Substitutions in an antibody Fv against a putative Fis-like DNA-binding protein

The starting design is an antibody Fv that sits across the helices and adjoining loops of a putative Fis-like DNA-binding protein from Xanthomonadaceae. None of these binders has been made or assayed; all structures and binding effects are computed.

Target: MRRYLRDLDGCDADDVYEIVLREMEIPLFVEVLNHCEGNQSRAAAMLGIHRATLRKKLKEYGISA

Starting design: VH: EVQLVQSGAEVKKPGASVKVSCKASGYTFIKYAIHWVRQAPGQGLEWIGYISPLFGTITYRRKFQGRVTMTADTSTSTVYMELSSLRSEDTAVYYCARAGKGGPGYWYFDYWGQGTLVTVSS VL: DVQVTQSPSSLSASVGDRVTITCRSSQSINSYVKQLWVSWYLHKPGKAPQLLIYEASKRASGVPDRFSGSGSGTDFTLTISSLQPEDFATYYCQQYDSSTWTFGQGTKVEIK

Co-folded model of the target and the binder:
Amino acid sequence: MRRYLRDLDGCDADDVYEIVLREMEIPLFVEVLNHCEGNQSRAAAMLGIHRATLRKKLKEYGISA
Amino acid sequence: EVQLVQSGAEVKKPGASVKVSCKASGYTFIKYAIHWVRQAPGQGLEWIGYISPLFGTITYRRKFQGRVTMTADTSTSTVYMELSSLRSEDTAVYYCARAGKGGPGYWYFDYWGQGTLVTVSS
Amino acid sequence: DVQVTQSPSSLSASVGDRVTITCRSSQSINSYVKQLWVSWYLHKPGKAPQLLIYEASKRASGVPDRFSGSGSGTDFTLTISSLQPEDFATYYCQQYDSSTWTFGQGTKVEIK
């Protein structure tokens, strides 16, 4: 992480959080959804987030379950 | 304006190595992965691999593992692809391409370099 | 590796024709996750490939609305509603799966 922030110095860094979050969430959501056999309510509970939040993120990431 | 500018054509003998450069401009270099794709004469597009400076990750298609090396120089916003132990079937146009977003689901190739012809002949 | 097969491999058409190209993946049926990670490219000899469609159905910037994409799971379609002279090219679908980007074998659209 420190090397990424140094390399962004002098650049617009307003989307670093989203970039890092997306890299983590996409494989996580795929794995949890497969574990929950496509049940988004169970997946949301396992992830500790609201079902509506999960549904919005899945749409953003091009994932359908 | 986003641009990817590649090094010039190369002629090589079997068994040699080639190193192709791809200089990026018009965007924040480390935020986007660079992929390499080739097209042999009369063939379709073939993905080789990518490098992501943001996470320091590199992935090669299994077919090329052991022969391909990708590096990035953030100070010059340049990516390099080196292919070793060249064979005649490695004759192709080699493209670099920028992934459109981070993350697996959005890694479509929105900007492409002009291509570098690599010819491998005896 | 996932196999991606386009159909047809080639076709002949006239200006104004409706053209449909399909892309099918050998992706696992046991997955409970349907990914829309398919893109379509136009490629002319001597030029770099050009992105047409990403995320199965979204047009890239500057792409005319005669190009549309659809599908989900393992079956995806590119449609050109009214073929124009500049549309004679080879078209590739590309699918992301398991850290691998796979192109279909291509579909050559030729003038009749």

Numbering is sequential along each chain, and binder residues are marked VH or VL. VH Leu54 and Phe55 cover target Ile19, VH Lys31 forms a salt bridge with target Asp15, and CDR-H3 meets target Arg22 and Ile26. In CDR-L1, VL Lys34 and Leu36 pair their backbones with target Ser64 and Gly62.

Round 1 puts tyrosine in place of VL Asn30 and is predicted to boost binding. Neither residue holds a steady contact with the target, so the benefit may be indirect: VL Leu36 gains contact with target Ile63 and Ser64, while VL Trp37 leaves target Ile26. This variant becomes the incumbent, the best design so far.

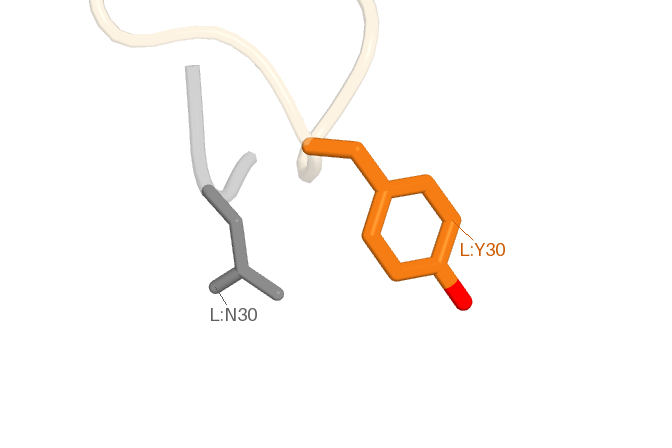
Tyrosine in place of VL Asn30, with the old side chain gray and the new one orange; target residues, blue in other close-ups, are too distant to appear. Here and below, any dashes link polar atoms that lie close in one sampled model; the text follows the consensus of the predictions, so the two can differ.

In round 2, glutamate in place of VL Leu36 is disfavored by the calculation. The backbone hydrogen bond to target Gly62 survives, but contact with target Ile63 and Ser64 does not. A carboxylate is probably a poorer neighbor than leucine for the nonpolar isoleucine.

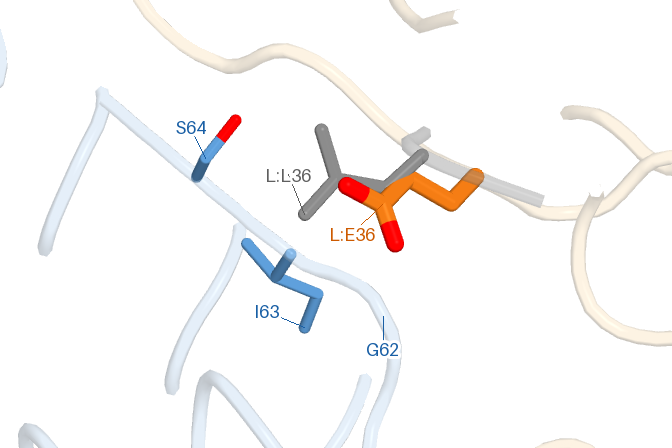
Glutamate in place of VL Leu36, beside target Gly62, Ile63 and Ser64.

Arginine in place of VH Gly102, in round 3, is predicted to diminish binding. The glycine backbone hydrogen-bonds to target Arg22, whereas the variant cannot be placed reliably. Added bulk and like-charge repulsion are plausible causes.

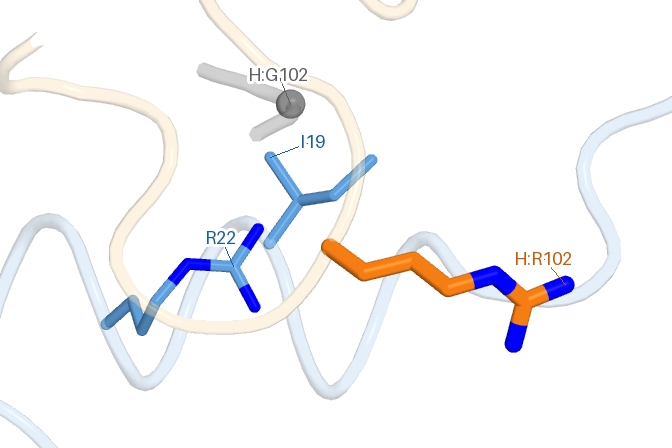
Arginine in place of VH Gly102, overlaid on the earlier pose with target Ile19 and Arg22.

Round 4 introduces tyrosine in place of VL Val33, which is predicted to be severely damaging. Valine nestles among target Val30, Leu33 and Ile63. The variant's position is uncertain, but a large ring may simply not fit this hydrophobic space.

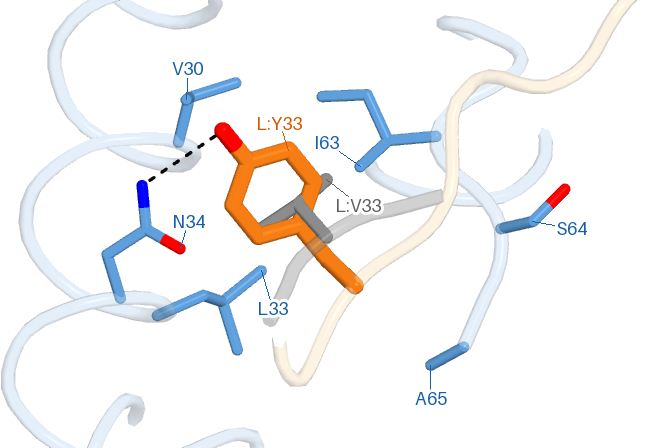
Tyrosine in place of VL Val33, near target Val30, Leu33, Asn34 and Ile63.

In round 5, phenylalanine in place of VL Gln35 is favored by the calculation. Glutamine only grazes target Gly62 and Ile63, while the ring rests against target Val30 and Ile63, likely a better match for their nonpolar side chains. The substitution is carried forward.

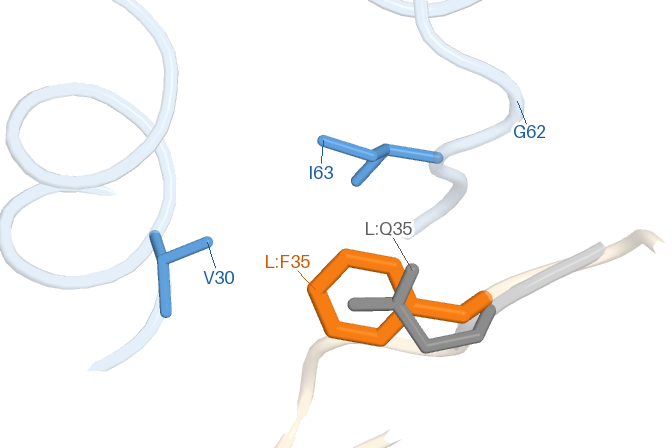
Phenylalanine in place of VL Gln35, with target Val30, Gly62 and Ile63.

Round 6 combines glutamate in place of VL Leu36, leucine in place of VL Val38 and leucine in place of VL Ser98, and the set is predicted to be advantageous. VL Leu98 reaches target Val30, VL Glu36 keeps the bond to target Gly62, and VL position 38 still makes no lasting contact. VL Tyr30 now touches target Val30 and hydrogen-bonds to target Glu31. No single substitution can be credited, and all three enter the incumbent, including the glutamate disfavored alone in round 2.

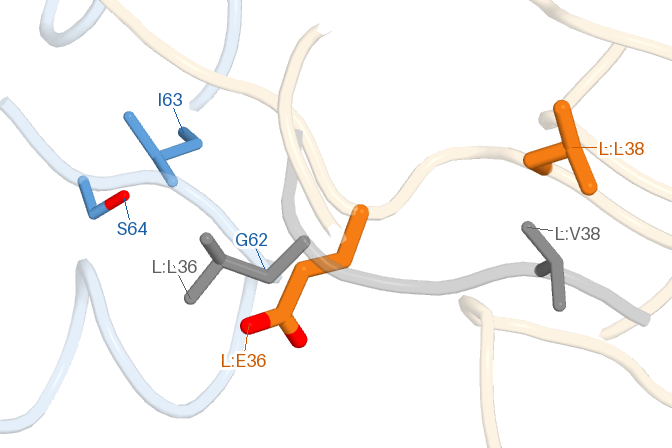
Glutamate in place of VL Leu36 and leucine in place of VL Val38, with target Gly62, Ile63 and Ser64.

Glycine in place of VL Tyr32, in round 7, is predicted to diminish binding. Tyrosine lies against target Asn34 and Glu37 and bonds to the former through its backbone; glycine only skims the surface. VL Tyr30 also loses its bond to target Glu31, suggesting a looser loop.

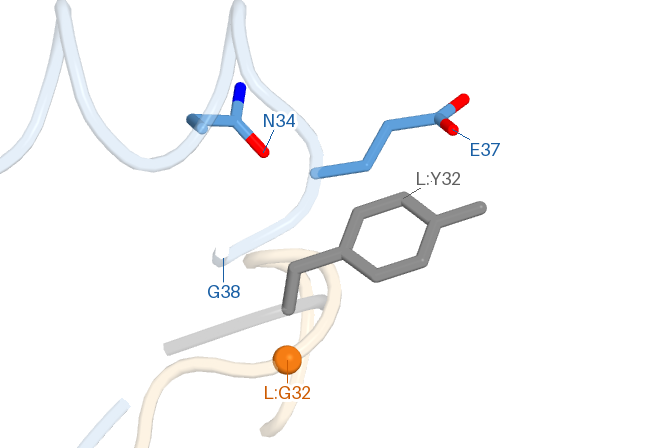
Glycine in place of VL Tyr32, beside target Asn34, Glu37 and Gly38.

Round 8 returns serine in place of VL Leu98 and is predicted to be neutral, leaving the incumbent unchanged. The leucine's contact with target Val30 disappears at no evident cost, so it is unlikely by itself to explain round 6.

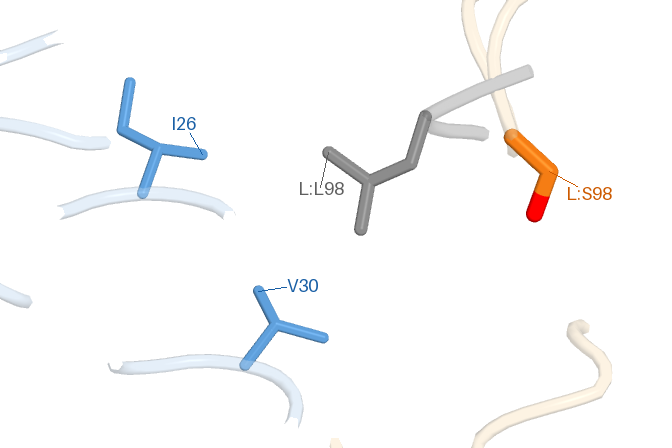
Serine in place of VL Leu98, with target Ile26 and Val30.

Round 9 brings proline in place of VH Gly102, isoleucine in place of VL Tyr30 and valine in place of VL Leu98, a combination strongly disfavored by the calculation. Proline keeps the backbone bond to target Arg22 and adds contact with target Ile19. Both VL positions disengage, however, giving up target Val30 and the tyrosine's hold on target Glu31 and Asn34. Those losses or proline's rigidity could be responsible.

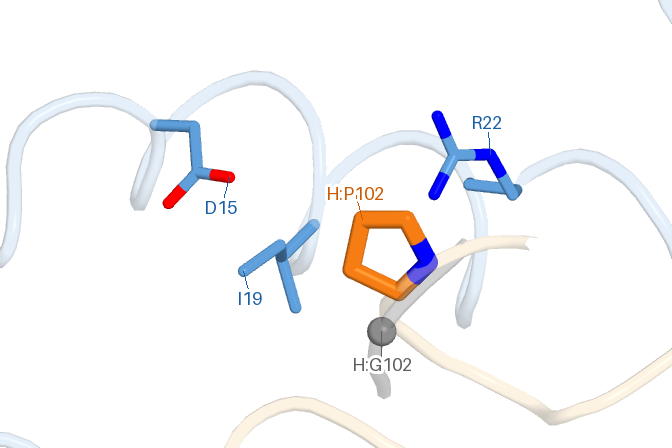
Proline in place of VH Gly102, near target Asp15, Ile19 and Arg22.

In round 10, phenylalanine in place of VL Ser31 is predicted to be tolerated, without gain, and is not kept. Both residues bond to target Asn34 through the backbone, which may explain why this exchange matters little.

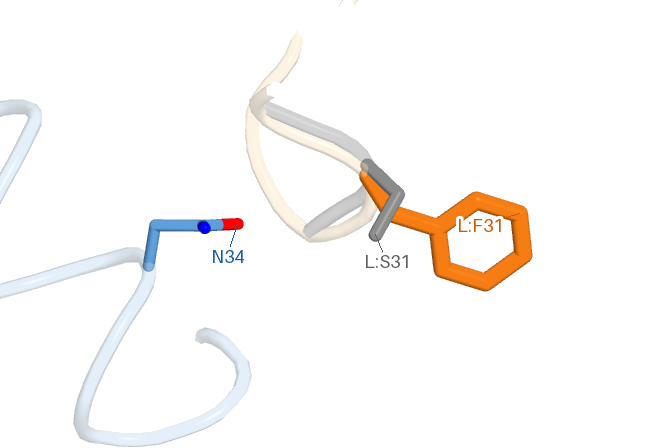
Phenylalanine in place of VL Ser31, beside target Asn34.

Lysine in place of VH Pro104, isoleucine in place of VH Tyr106 and valine in place of VL Leu98 make up round 11, which is predicted to be damaging. The proline's contact with target Glu23 goes, as do the tyrosine's hydrogen bonds to target Arg22 and Glu23. Lysine and isoleucine merely brush the target, though valine meets target Pro27 and Val30. The lost CDR-H3 contacts are a likely cause, but are not isolated.

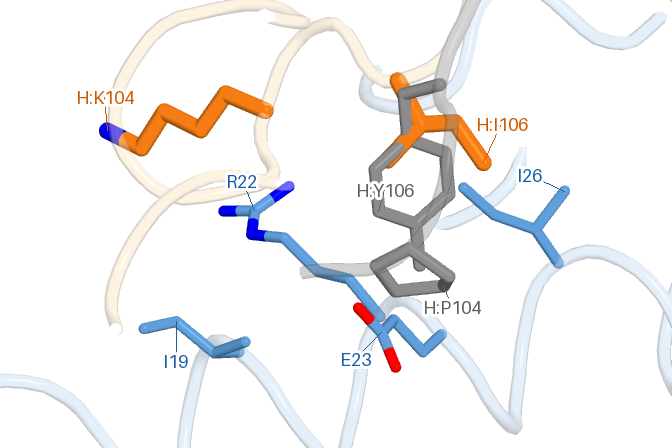
Isoleucine in place of VH Tyr106 and lysine in place of VH Pro104, with target Arg22, Glu23 and Ile26.

Round 12 sets leucine in place of VH Tyr106, valine in place of VL Tyr30 and aspartate in place of VL Ser31; together they are predicted to diminish binding. Leucine retains contact with target Ile26, and valine with target Val30 and Asn34. Yet the three positions lose their hydrogen bonds to target Arg22, Glu23, Glu31 and Asn34, suggesting that nonpolar contact alone is an incomplete replacement.

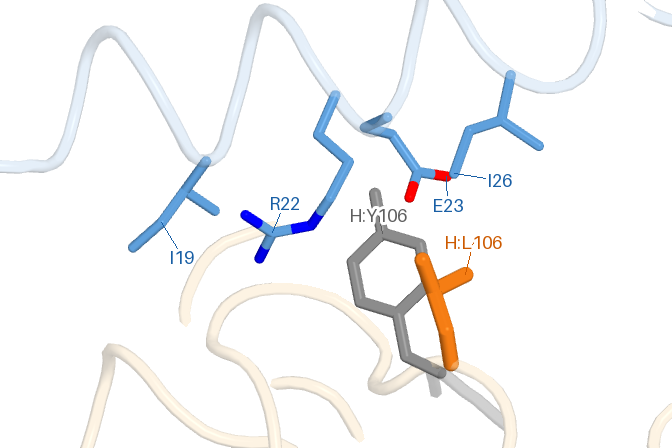
Leucine in place of VH Tyr106, near target Arg22, Glu23 and Ile26.

Threonine in place of VH Pro104, in round 13, leaves predicted binding about the same, and the incumbent stands. Threonine preserves the contact with target Glu23 and adds hydrogen bonding to it, perhaps only repaying the cost of displacing water.

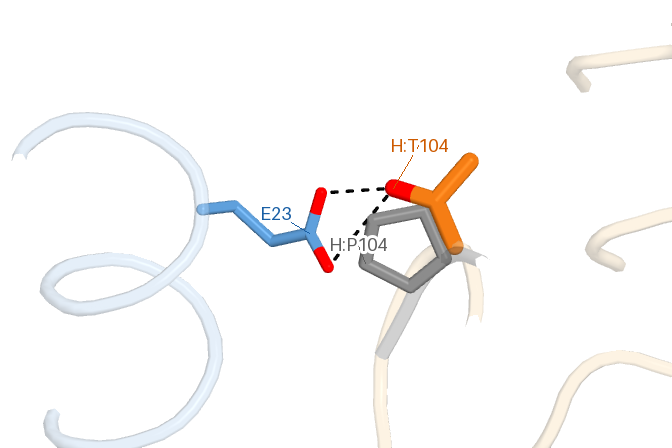
Threonine in place of VH Pro104, beside target Glu23.

In round 14, tryptophan in place of VL Leu98 is predicted to be tolerated but no better, and is not adopted. Contact spreads from target Val30 to Ile26 and Pro27. As with serine, the extent of contact here does not track the outcome.

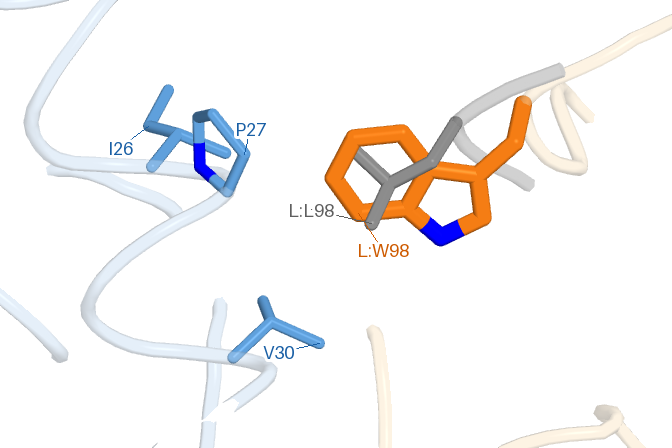
Tryptophan in place of VL Leu98, with target Ile26, Pro27 and Val30.

Round 15 puts glutamine in place of VL Tyr30 and is disfavored by the calculation. Glutamine keeps none of the tyrosine's contacts with target Val30, Glu31 and Asn34, and VL Ser31 loses its bond to target Asn34. The site appears to reward a broad ring with a hydrogen-bonding tip.

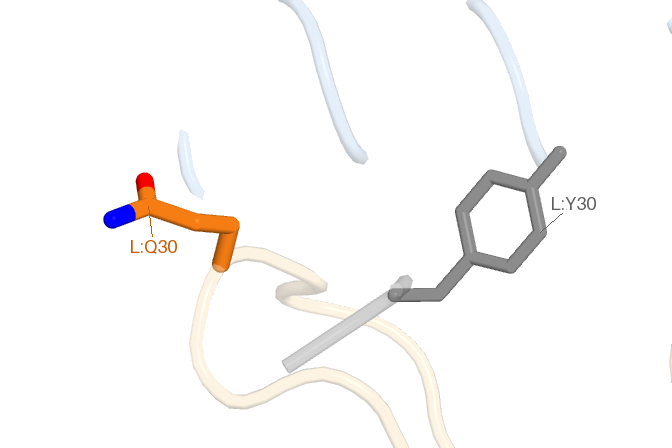
Glutamine in place of VL Tyr30, with the earlier binder overlaid on the new pose and no target residue near enough to show.

The best design overall is the incumbent from round 6, carrying VL Tyr30, Phe35, Glu36, Leu38 and Leu98. It is predicted to bind far better than the starting design, with moderate confidence in the modelled interface.

Final design: VH: EVQLVQSGAEVKKPGASVKVSCKASGYTFIKYAIHWVRQAPGQGLEWIGYISPLFGTITYRRKFQGRVTMTADTSTSTVYMELSSLRSEDTAVYYCARAGKGGPGYWYFDYWGQGTLVTVSS VL: DVQVTQSPSSLSASVGDRVTITCRSSQSIYSYVKFEWLSWYLHKPGKAPQLLIYEASKRASGVPDRFSGSGSGTDFTLTISSLQPEDFATYYCQQYDLSTWTFGQGTKVEIK

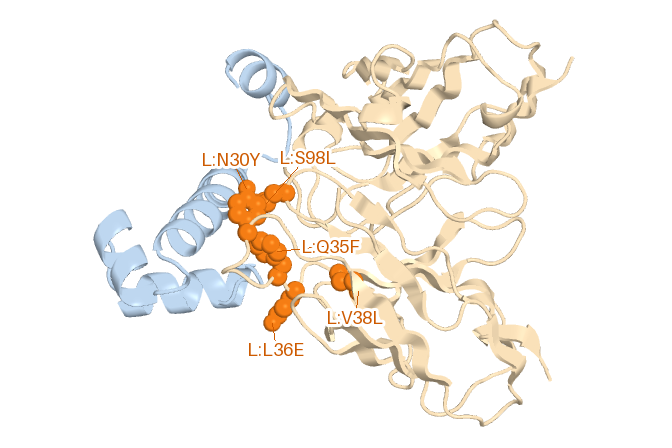
The final complex, with the target pale blue, the binder pale orange and side chains that differ from the start as orange spheres.

Against this target, the predictions favor aromatic side chains at VL 30, 32 and 35, covering the stretch from target Val30 to Glu37, with a compact nonpolar residue at VL 33. The favored design also retains backbone pairing at VL 34 and 36, the VH Lys31 salt bridge, and hydrophobic cover of target Ile19 and Ile26 by VH Phe55 and VL Trp37. Glycine at VH 102 and tyrosine at VH 106 appear to suit target Arg22 and Glu23, although that tyrosine is only replaced alongside other substitutions. VL 31, VL 98 and VH 104 accept the single substitutions tried, without predicted gain. The calculations argue against arginine at VH 102, a bulky ring at VL 33, and removing the tyrosines that meet the target.